Tuning a helical minibinder against a DUF2384 protein

The target, a DUF2384 domain-containing protein from Undibacterium, or possibly one domain of it: MLIKEKSSTAAARASKPVGASKLRSAVKNPTPRLKAVGGRSGTLDPRMFANIVEHGPRGFDAVQLIREGFPAKILKSVSGFFGETEARILSIVRVPATTASRLEKAAAKIDSAATERVYRMGAVTRMAIEIFEDKEHAIAWMRQPNLALGNAMPLELMDTEPGAVSVRQILNAIATGGVA

The starting binder, of 71 residues: SERRAAARARLFLRLLRNLARHLRKLAELRRGARRGGRRFTRRERRIYRKLERNIPIIIHEIRKLIESAAE

Computed backbone of the complex, before any changes:
Amino acid sequence: MLIKEKSSTAAARASKPVGASKLRSAVKNPTPRLKAVGGRSGTLDPRMFANIVEHGPRGFDAVQLIREGFPAKILKSVSGFFGETEARILSIVRVPATTASRLEKAAAKIDSAATERVYRMGAVTRMAIEIFEDKEHAIAWMRQPNLALGNAMPLELMDTEPGAVSVRQILNAIATGGVA
Amino acid sequence: SERRAAARARLFLRLLRNLARHLRKLAELRRGARRGGRRFTRRERRIYRKLERNIPIIIHEIRKLIESAAE
């Protein structure tokens, strides 16, 4: 939908398209940026992280975004999305509370390691949503201790790549039966 | 709510189908090795380990769906 062609009312001036990006076109943008998800919800708006879950870049297309880092304020969005405390989210992404506060006040980004952890949370949750066809079920599943993970929550395992691989293997078993 | 119930029913049926597929493959592996009077090959061992890992996962998810439907 190009109705955001603000251009119907604006002169065709070359301006940076960063404020009107289409998320599915992230590959075309040399430096994809998260839009601030404006809304009625205020400061704990889950829509910033929800956009990563629903429309974020996949696979190789995510490399540049992870290297640049997410805005620190995404951490509150993650907290709201999962219904988890900010402290829990900070523990998983390994960002100290004082660091998160400082970065948010400065409108700065978290580092690439923390960004990758947030990205993994989003990518794995998207996979769960697609498989369960139920967003609430997928979110609850990510928060439930799972016997196949030594009673860890899938969400907690997003702090490492092997943890995320283990969670994806469970989701594959659910989805396809995954046998040779 | 009806949309969510339909999604859970589809997931339940998929899990049952996947479980049956796993159990059938396990039986095939056991029959093949028994008929040959032999141990599993390296490839068969890899498949067996995957079946052994996945079957409890599938059963656990089925049980969770049954328990939630009883609520």

The site combines helical target residues, including Phe132, Trp141, Ile170 and Ile174, with an acidic loop at Glu133 and Asp134, a loop beginning around Gln144, and a Gly177-Gly178-Val179 stretch. The binder's first helix runs from the acidic loop toward Val179, and its second returns past Ile170 to Trp141. Residue numbers above 71 always belong to the target.

All structures here are computed, and every change in binding is a prediction drawn from the modelled interface, with nothing measured. Each variant is compared with the template, the best design at that point.

1. With p.Arg4Gln + p.Lys25Val, the modelled interaction is essentially unchanged, and the template stays. Binder Arg4, in the first helix, forms salt bridges with target Asp134 and Glu136, whereas glutamine makes a hydrogen bond to Glu136. Val25 reaches Val179, where lysine had no steady contact. Either both changes matter little or they offset each other.

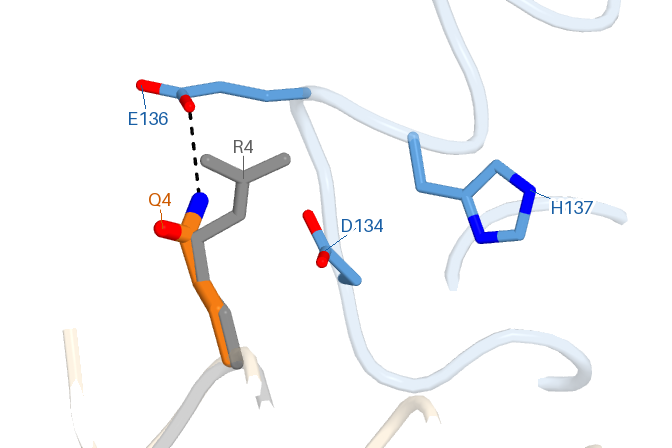
The p.Arg4Gln site beside Asp134, Glu136 and His137, with the old side chain gray, the new one orange and target residues blue. The close-ups each come from a single predicted structure, whose polar contacts are dashed; the text goes by what most predictions agree on, which may be fewer bonds.

2. The pair p.Lys25Trp + p.Lys50Gly also leaves the modelled interaction level and is set aside. Trp25 lies against target Val179 as binder His22 loses that contact. Lys50, in the second helix, only grazed this loop, so there is probably little to lose. Arg53 and Asn54 gain hydrogen bonds to the loop's backbone, without net benefit.

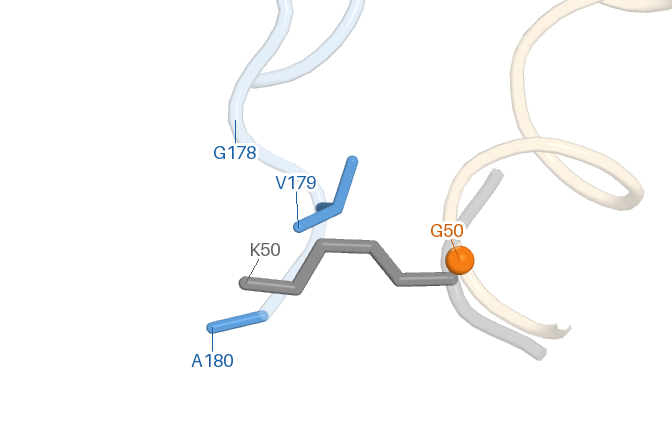
The p.Lys50Gly site near target Gly178, Val179 and Ala180.

3. After p.Leu51Ala + p.Arg53Gln, the modelled interaction gets stronger, and this becomes the template. Curiously, both second-helix positions lose contacts: Leu51 packed against target Val179, and Arg53 hydrogen-bonded to Gln169. Further along, binder Glu61 gains a hydrogen bond to Asn146. Smaller side chains may let the helix settle better, but the contacts do not establish that.

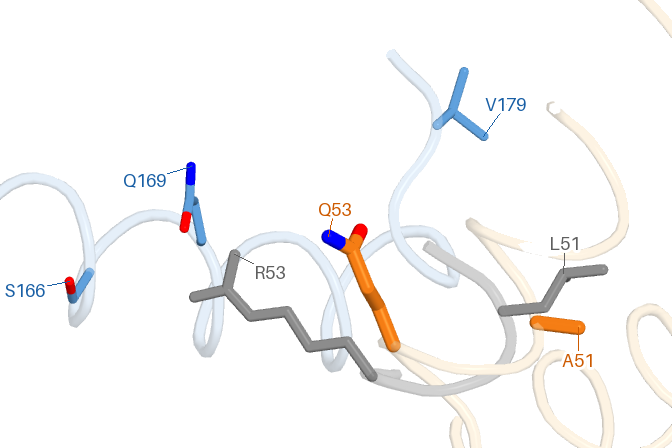
The p.Leu51Ala and p.Arg53Gln sites, with target Ser166, Gln169 and Val179.

4. The variant p.Arg10Lys + p.Leu15Trp makes the modelled interaction much weaker and is dropped. No reliable binding arrangement emerges. In the template, Arg10 pairs with target Glu133 and Leu15 rests on Ile174. Since lysine keeps the charge, the likelier problem is a bulky indole crowding Ile174, although neither mutation is tested alone.

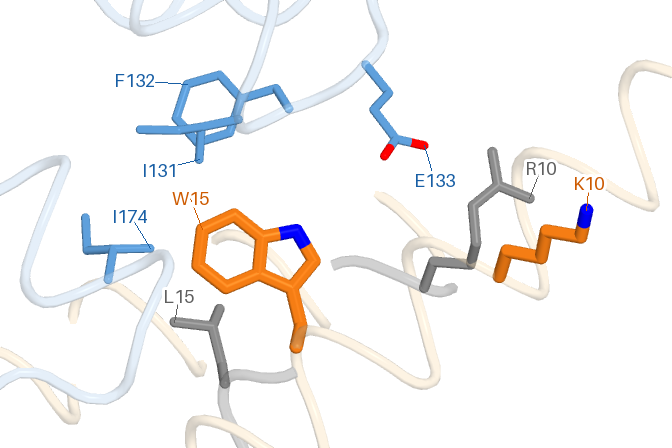
The p.Arg10Lys and p.Leu15Trp sites, with target Ile131, Phe132, Glu133 and Ile174.

5. For p.Arg4Ala + p.Asn18Tyr, the modelled interaction is weaker, so the template stands. Alanine gives up the salt bridges to target Asp134 and Glu136. Binder Asn18 hydrogen-bonds to the backbone of Ile174, while tyrosine bonds to that of Ala175 instead. Leu15 also loses Ile174 and Arg14 loses Ile131 and Ala175, suggesting that the larger ring displaces the first helix.

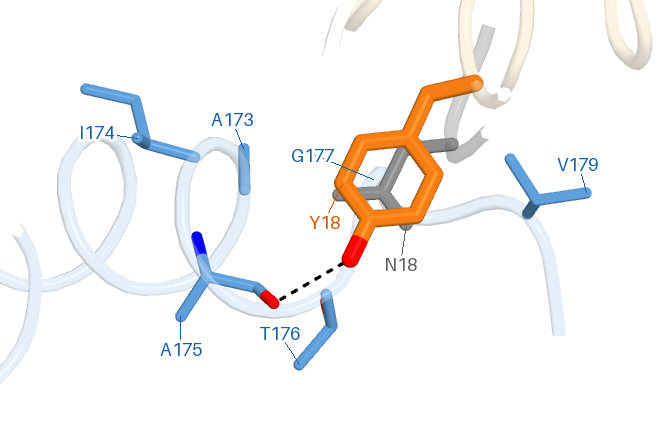
The p.Asn18Tyr site against target Ala173 through Gly177 and Val179.

6. Combining p.Arg8Ala + p.Pro56Val weakens the modelled interaction, and neither is kept. Arg8 merely brushed target His137, and neither proline nor valine at 56 has a steady contact. Hydrogen bonds from binder Lys50 to Gly178 and from Glu61 to Asn146 disappear. Less positive charge near the acidic loop might contribute, but the local contacts explain little.

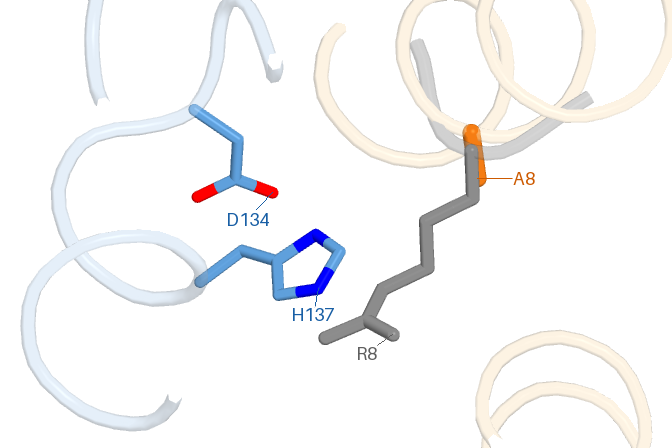
The p.Arg8Ala site near target Asp134 and His137.

7. With p.Ile57Ala + p.Glu61Ala, the modelled interaction becomes far weaker, and the template is retained. The binder can no longer be placed with confidence. Ile57 covered target Ile170, while Glu61, a turn further along the second helix, hydrogen-bonded to Trp141 and Asn146 and lay against Ile174. Two alanines presumably strip this face of both hydrophobic contact and polar anchoring.

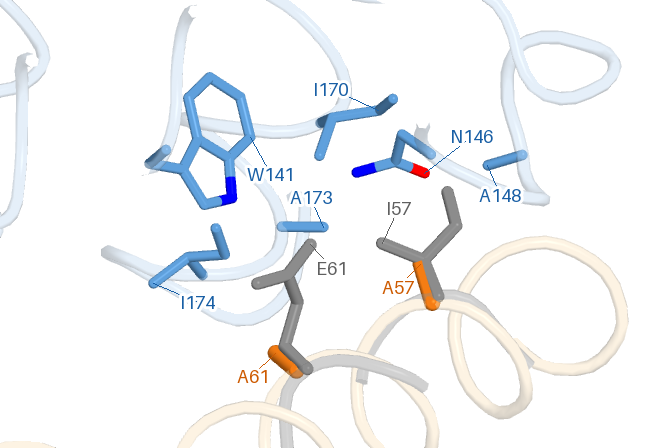
The p.Ile57Ala and p.Glu61Ala sites, overlaid on the template's pose, with target Trp141, Asn146, Ile170 and Ile174.

8. Introducing p.Arg10Tyr + p.Asn18Val sharply weakens the modelled interaction, and the variant is discarded. Its placement is uncertain. Tyrosine cannot reproduce the salt bridge to target Glu133, and valine has no side-chain donor for the Ile174 backbone. Exposed carbonyls near a helix end suit an amide partner, which may be why asparagine fits here.

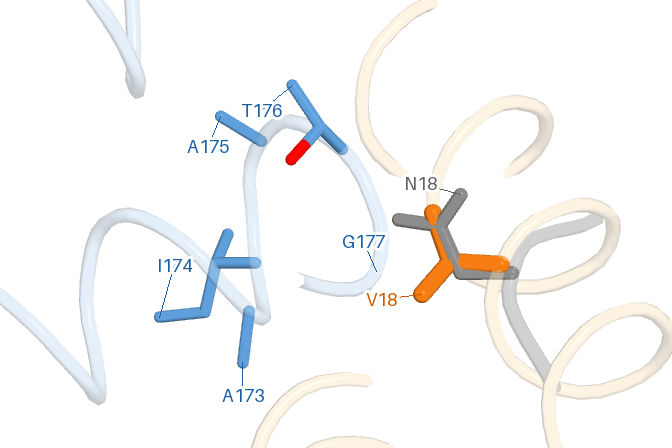
The p.Asn18Val site beside target Ala173 through Gly177.

9. Under p.Arg10Leu + p.Ile57Ala, the modelled interaction again gets much weaker, leaving the template in place. No dependable complex is predicted. Leucine removes the charge facing target Glu133, and alanine shortens the side chain covering Ile170. Both variants with Ala57 fare badly, which points to a need for hydrophobic bulk, though each carries a second mutation.

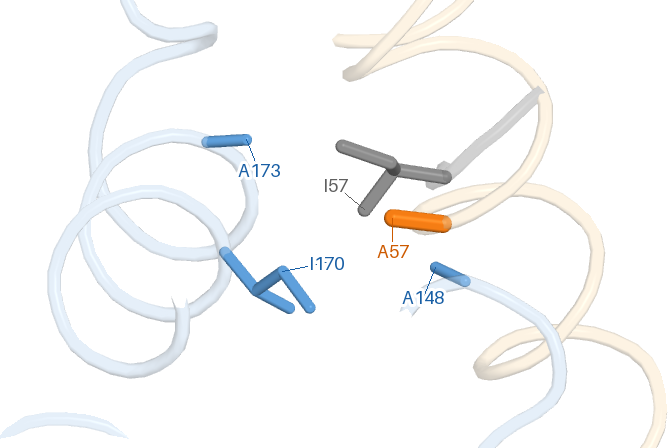
The p.Ile57Ala site with target Ala148, Ile170 and Ala173.

10. The pair p.Ile58Glu + p.Leu65Glu gives a far weaker modelled interaction and is not kept. Both original second-helix residues touch the target only lightly. Glu65 gains a hydrogen bond to target His137, but Glu58 just skims Gly177, and binder Leu15 and Asn18 both lose Ile174. A carboxylate is probably ill suited to the nonpolar surface by Ala173, and the lost hydrophobic side chains may also have braced the helices.

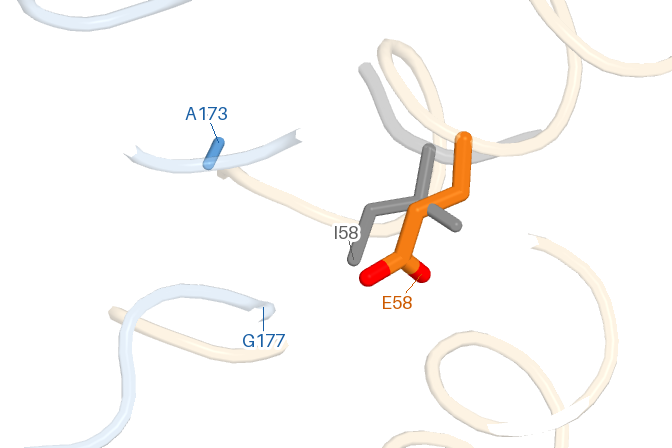
The p.Ile58Glu site near target Ala173 and Gly177.

11. With p.Arg4His + p.Glu61Ser, the modelled interaction weakens greatly, and the template holds. His4 hydrogen-bonds to target Asp134 but makes no salt bridge. Ser61 still touches Ile174, yet appears too short to reach Trp141 and Asn146. Because variant 1 tolerated losing the Arg4 salt bridges, position 61 is the stronger suspect.

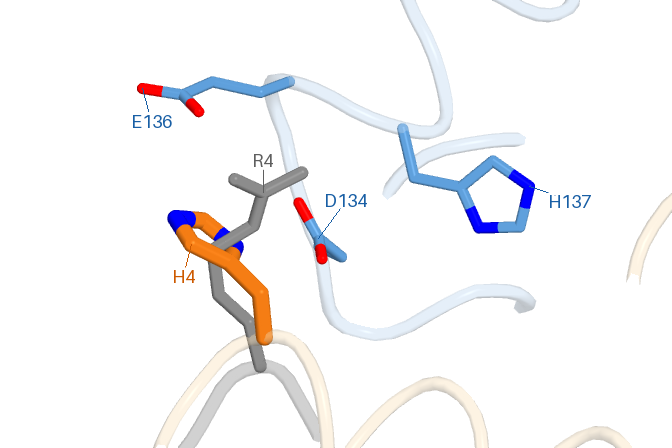
The p.Arg4His site beside target Asp134, Glu136 and His137.

12. Following p.Arg10Asn + p.His22Asn, the modelled interaction stays about the same, and the template is unchanged. Asn10 loses the salt bridge to target Glu133. Asn22 preserves histidine's hydrogen bond to the Gly177 backbone and adds contact with Val179. The Arg10 bridge thus seems dispensable here, shifting suspicion in variants 4, 8 and 9 toward the accompanying mutations.

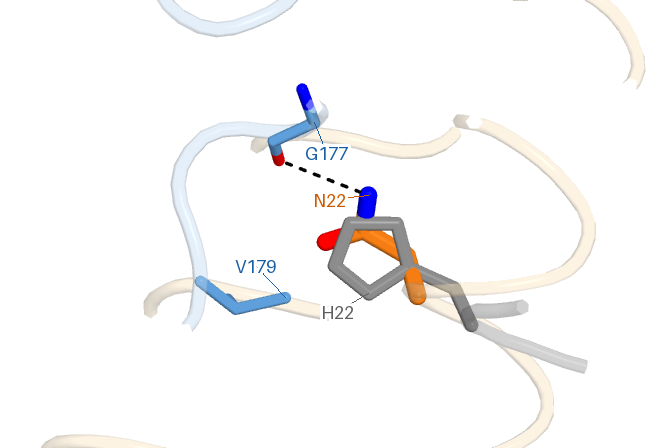
The p.His22Asn site with target Gly177 and Val179.

13. For p.Arg8Gln + p.Asn18Tyr, the modelled interaction is much weaker, and the variant is abandoned. The prediction settles on no convincing arrangement. Arg8 had only a marginal contact with target His137, whereas Asn18 fitted against Ile174, Thr176 and Gly177. Tyr18 is again a plausible cause, but the fall exceeds that of variant 5, so the partner mutation probably matters too.

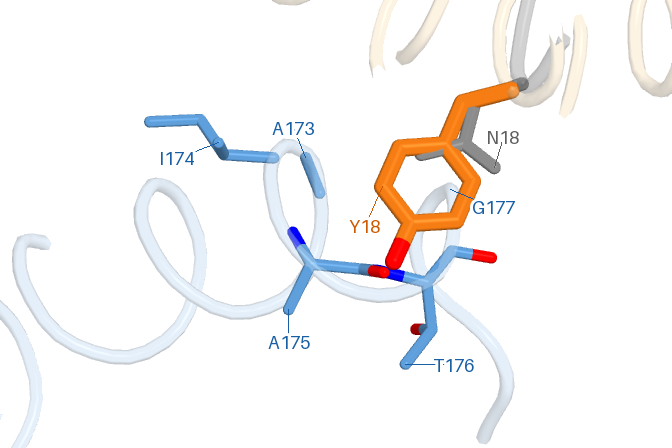
The p.Asn18Tyr site, overlaid on the template's pose, with target Ala173 through Gly177.

14. The combination p.Asn18Pro + p.Glu61Gln weakens the modelled interaction severely and goes no further. The binder's position is unresolved. Proline cannot supply the hydrogen bond to target Ile174 and tends to kink a helix. Glutamine keeps the reach of Glu61 toward Trp141 and Asn146 but loses its charge. With proline present, that subtler change cannot be judged separately.

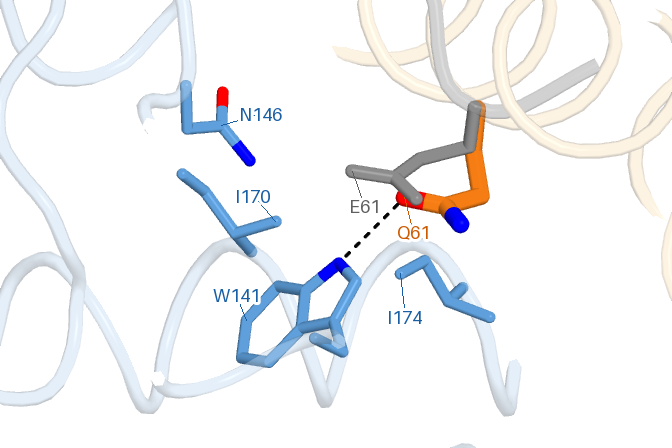
The p.Glu61Gln site among target Trp141, Asn146, Ile170 and Ile174.

15. With p.His22Asn + p.Ile58Phe, the modelled interaction gets stronger, giving a new template. Asn22 maintains the bond to the target Gly177 backbone. Phe58 packs against Ala173 and Gly177, which isoleucine hardly reached, and such small residues leave room for a flat ring. Asn22 brought no net gain in variant 12, so phenylalanine is the likelier contributor, though it is not isolated.

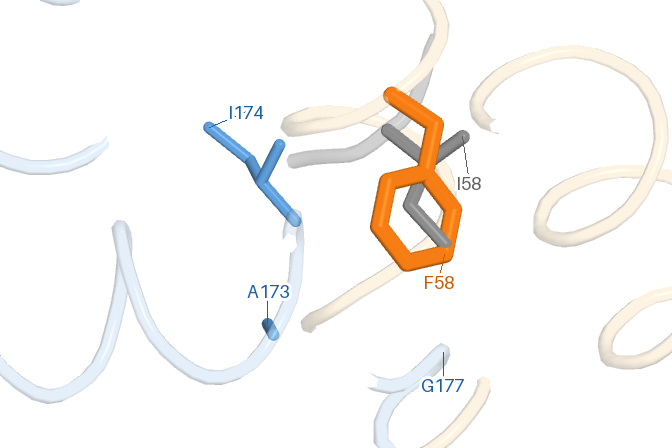
The p.Ile58Phe site with target Ala173, Ile174 and Gly177.

16. Adding p.Pro56Ile + p.His60Asp strengthens the modelled interaction, and both enter the template. Ile56 packs against target Leu147, where proline made no steady contact. Asp60 touches the same residue and hydrogen-bonds to its backbone, replacing a histidine that only skirted the loop. Binder Ile57 and Phe58 also gain Ile174. Proline removal came with a loss in variant 6, so engaging Leu147 seems the better explanation.

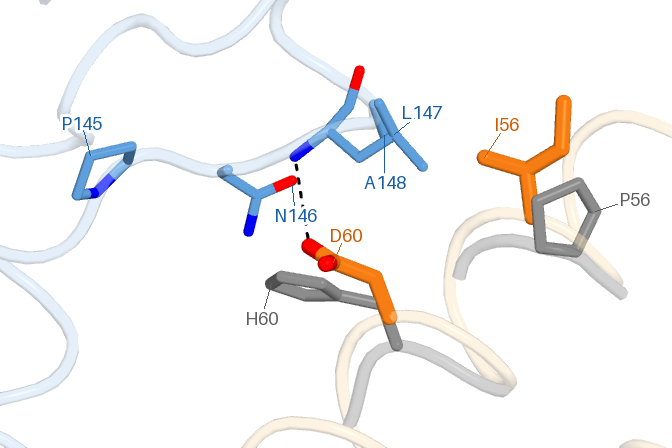
The p.Pro56Ile and p.His60Asp sites along target Pro145, Asn146, Leu147 and Ala148.

17. After p.Leu11Ser + p.Asn54Glu, the modelled interaction is far weaker, and the previous template remains. Serine largely loses leucine's packing against target Phe132. Glu54 trades the backbone bond to Gly178 for one to Val179 and touches Ala173. Meanwhile binder Asn22, Phe58 and Glu61 each lose a contact. Uncovering Phe132 or bringing charge to the glycine loop could each be costly.

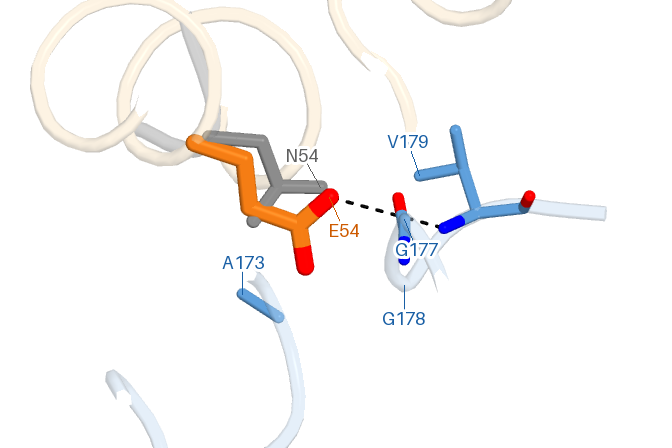
The p.Asn54Glu site near target Ala173, Gly177, Gly178 and Val179.

18. With p.Leu11His + p.Lys50Glu, the modelled interaction hardly shifts, and the template is kept. His11 retains the packing against target Phe132 and adds His137, suggesting that sufficient bulk matters more here than a purely nonpolar side chain. Glu50 reaches Val179, which lysine did not, while binder Leu15 loses Ile174 and Glu61 loses Asn146.

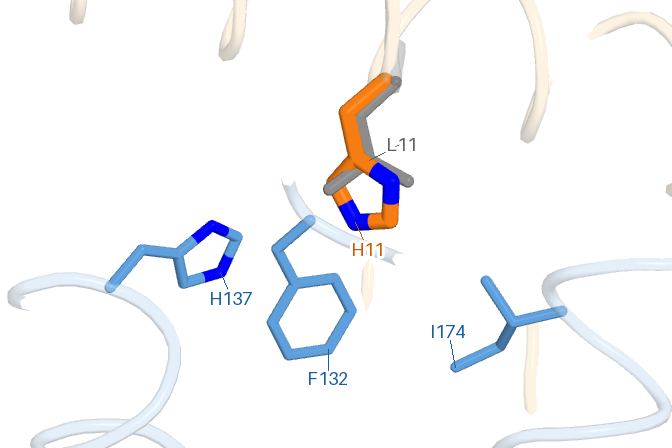
The p.Leu11His site with target Phe132, His137 and Ile174.

The best design is variant 16, carrying p.His22Asn + p.Leu51Ala + p.Arg53Gln + p.Pro56Ile + p.Ile58Phe + p.His60Asp. Its interface is confidently predicted, and its modelled interaction is far stronger than that of the starting binder.

Its sequence: SERRAAARARLFLRLLRNLARNLRKLAELRRGARRGGRRFTRRERRIYRKAEQNIIIFIDEIRKLIESAAE

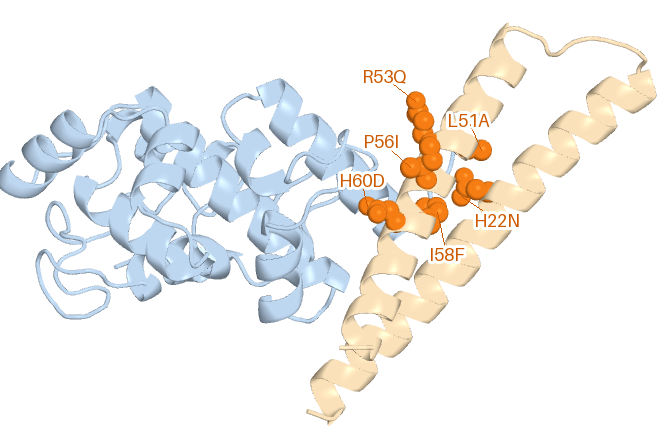
The whole final complex, with the target pale blue, the binder pale orange and side chains that differ from the start as orange spheres.

The predictions favor a binder that surrounds target Ile174 with hydrophobic side chains: Leu15, Ile57, which also covers Ile170, and an aromatic Phe58 lying over Ala173 and Gly177. Position 11 appears to need enough bulk to meet Phe132. Compact amides at 18, 22 and 54 suit the exposed backbone of Ile174, Gly177 and Gly178. On the second helix, glutamate at 61 reaches Trp141 and Asn146, while Ile56 with Asp60 extends the interface to Leu147.

The salt bridges from binder positions 4 and 10 look more negotiable, and extra contact with Val179 brings no consistent gain. Since mutations came in pairs, the cautions are inferences: the predictions disfavor short side chains at 11, 57 and 61, tryptophan at 15, tyrosine, valine or proline at 18, and glutamate at 54 or 58.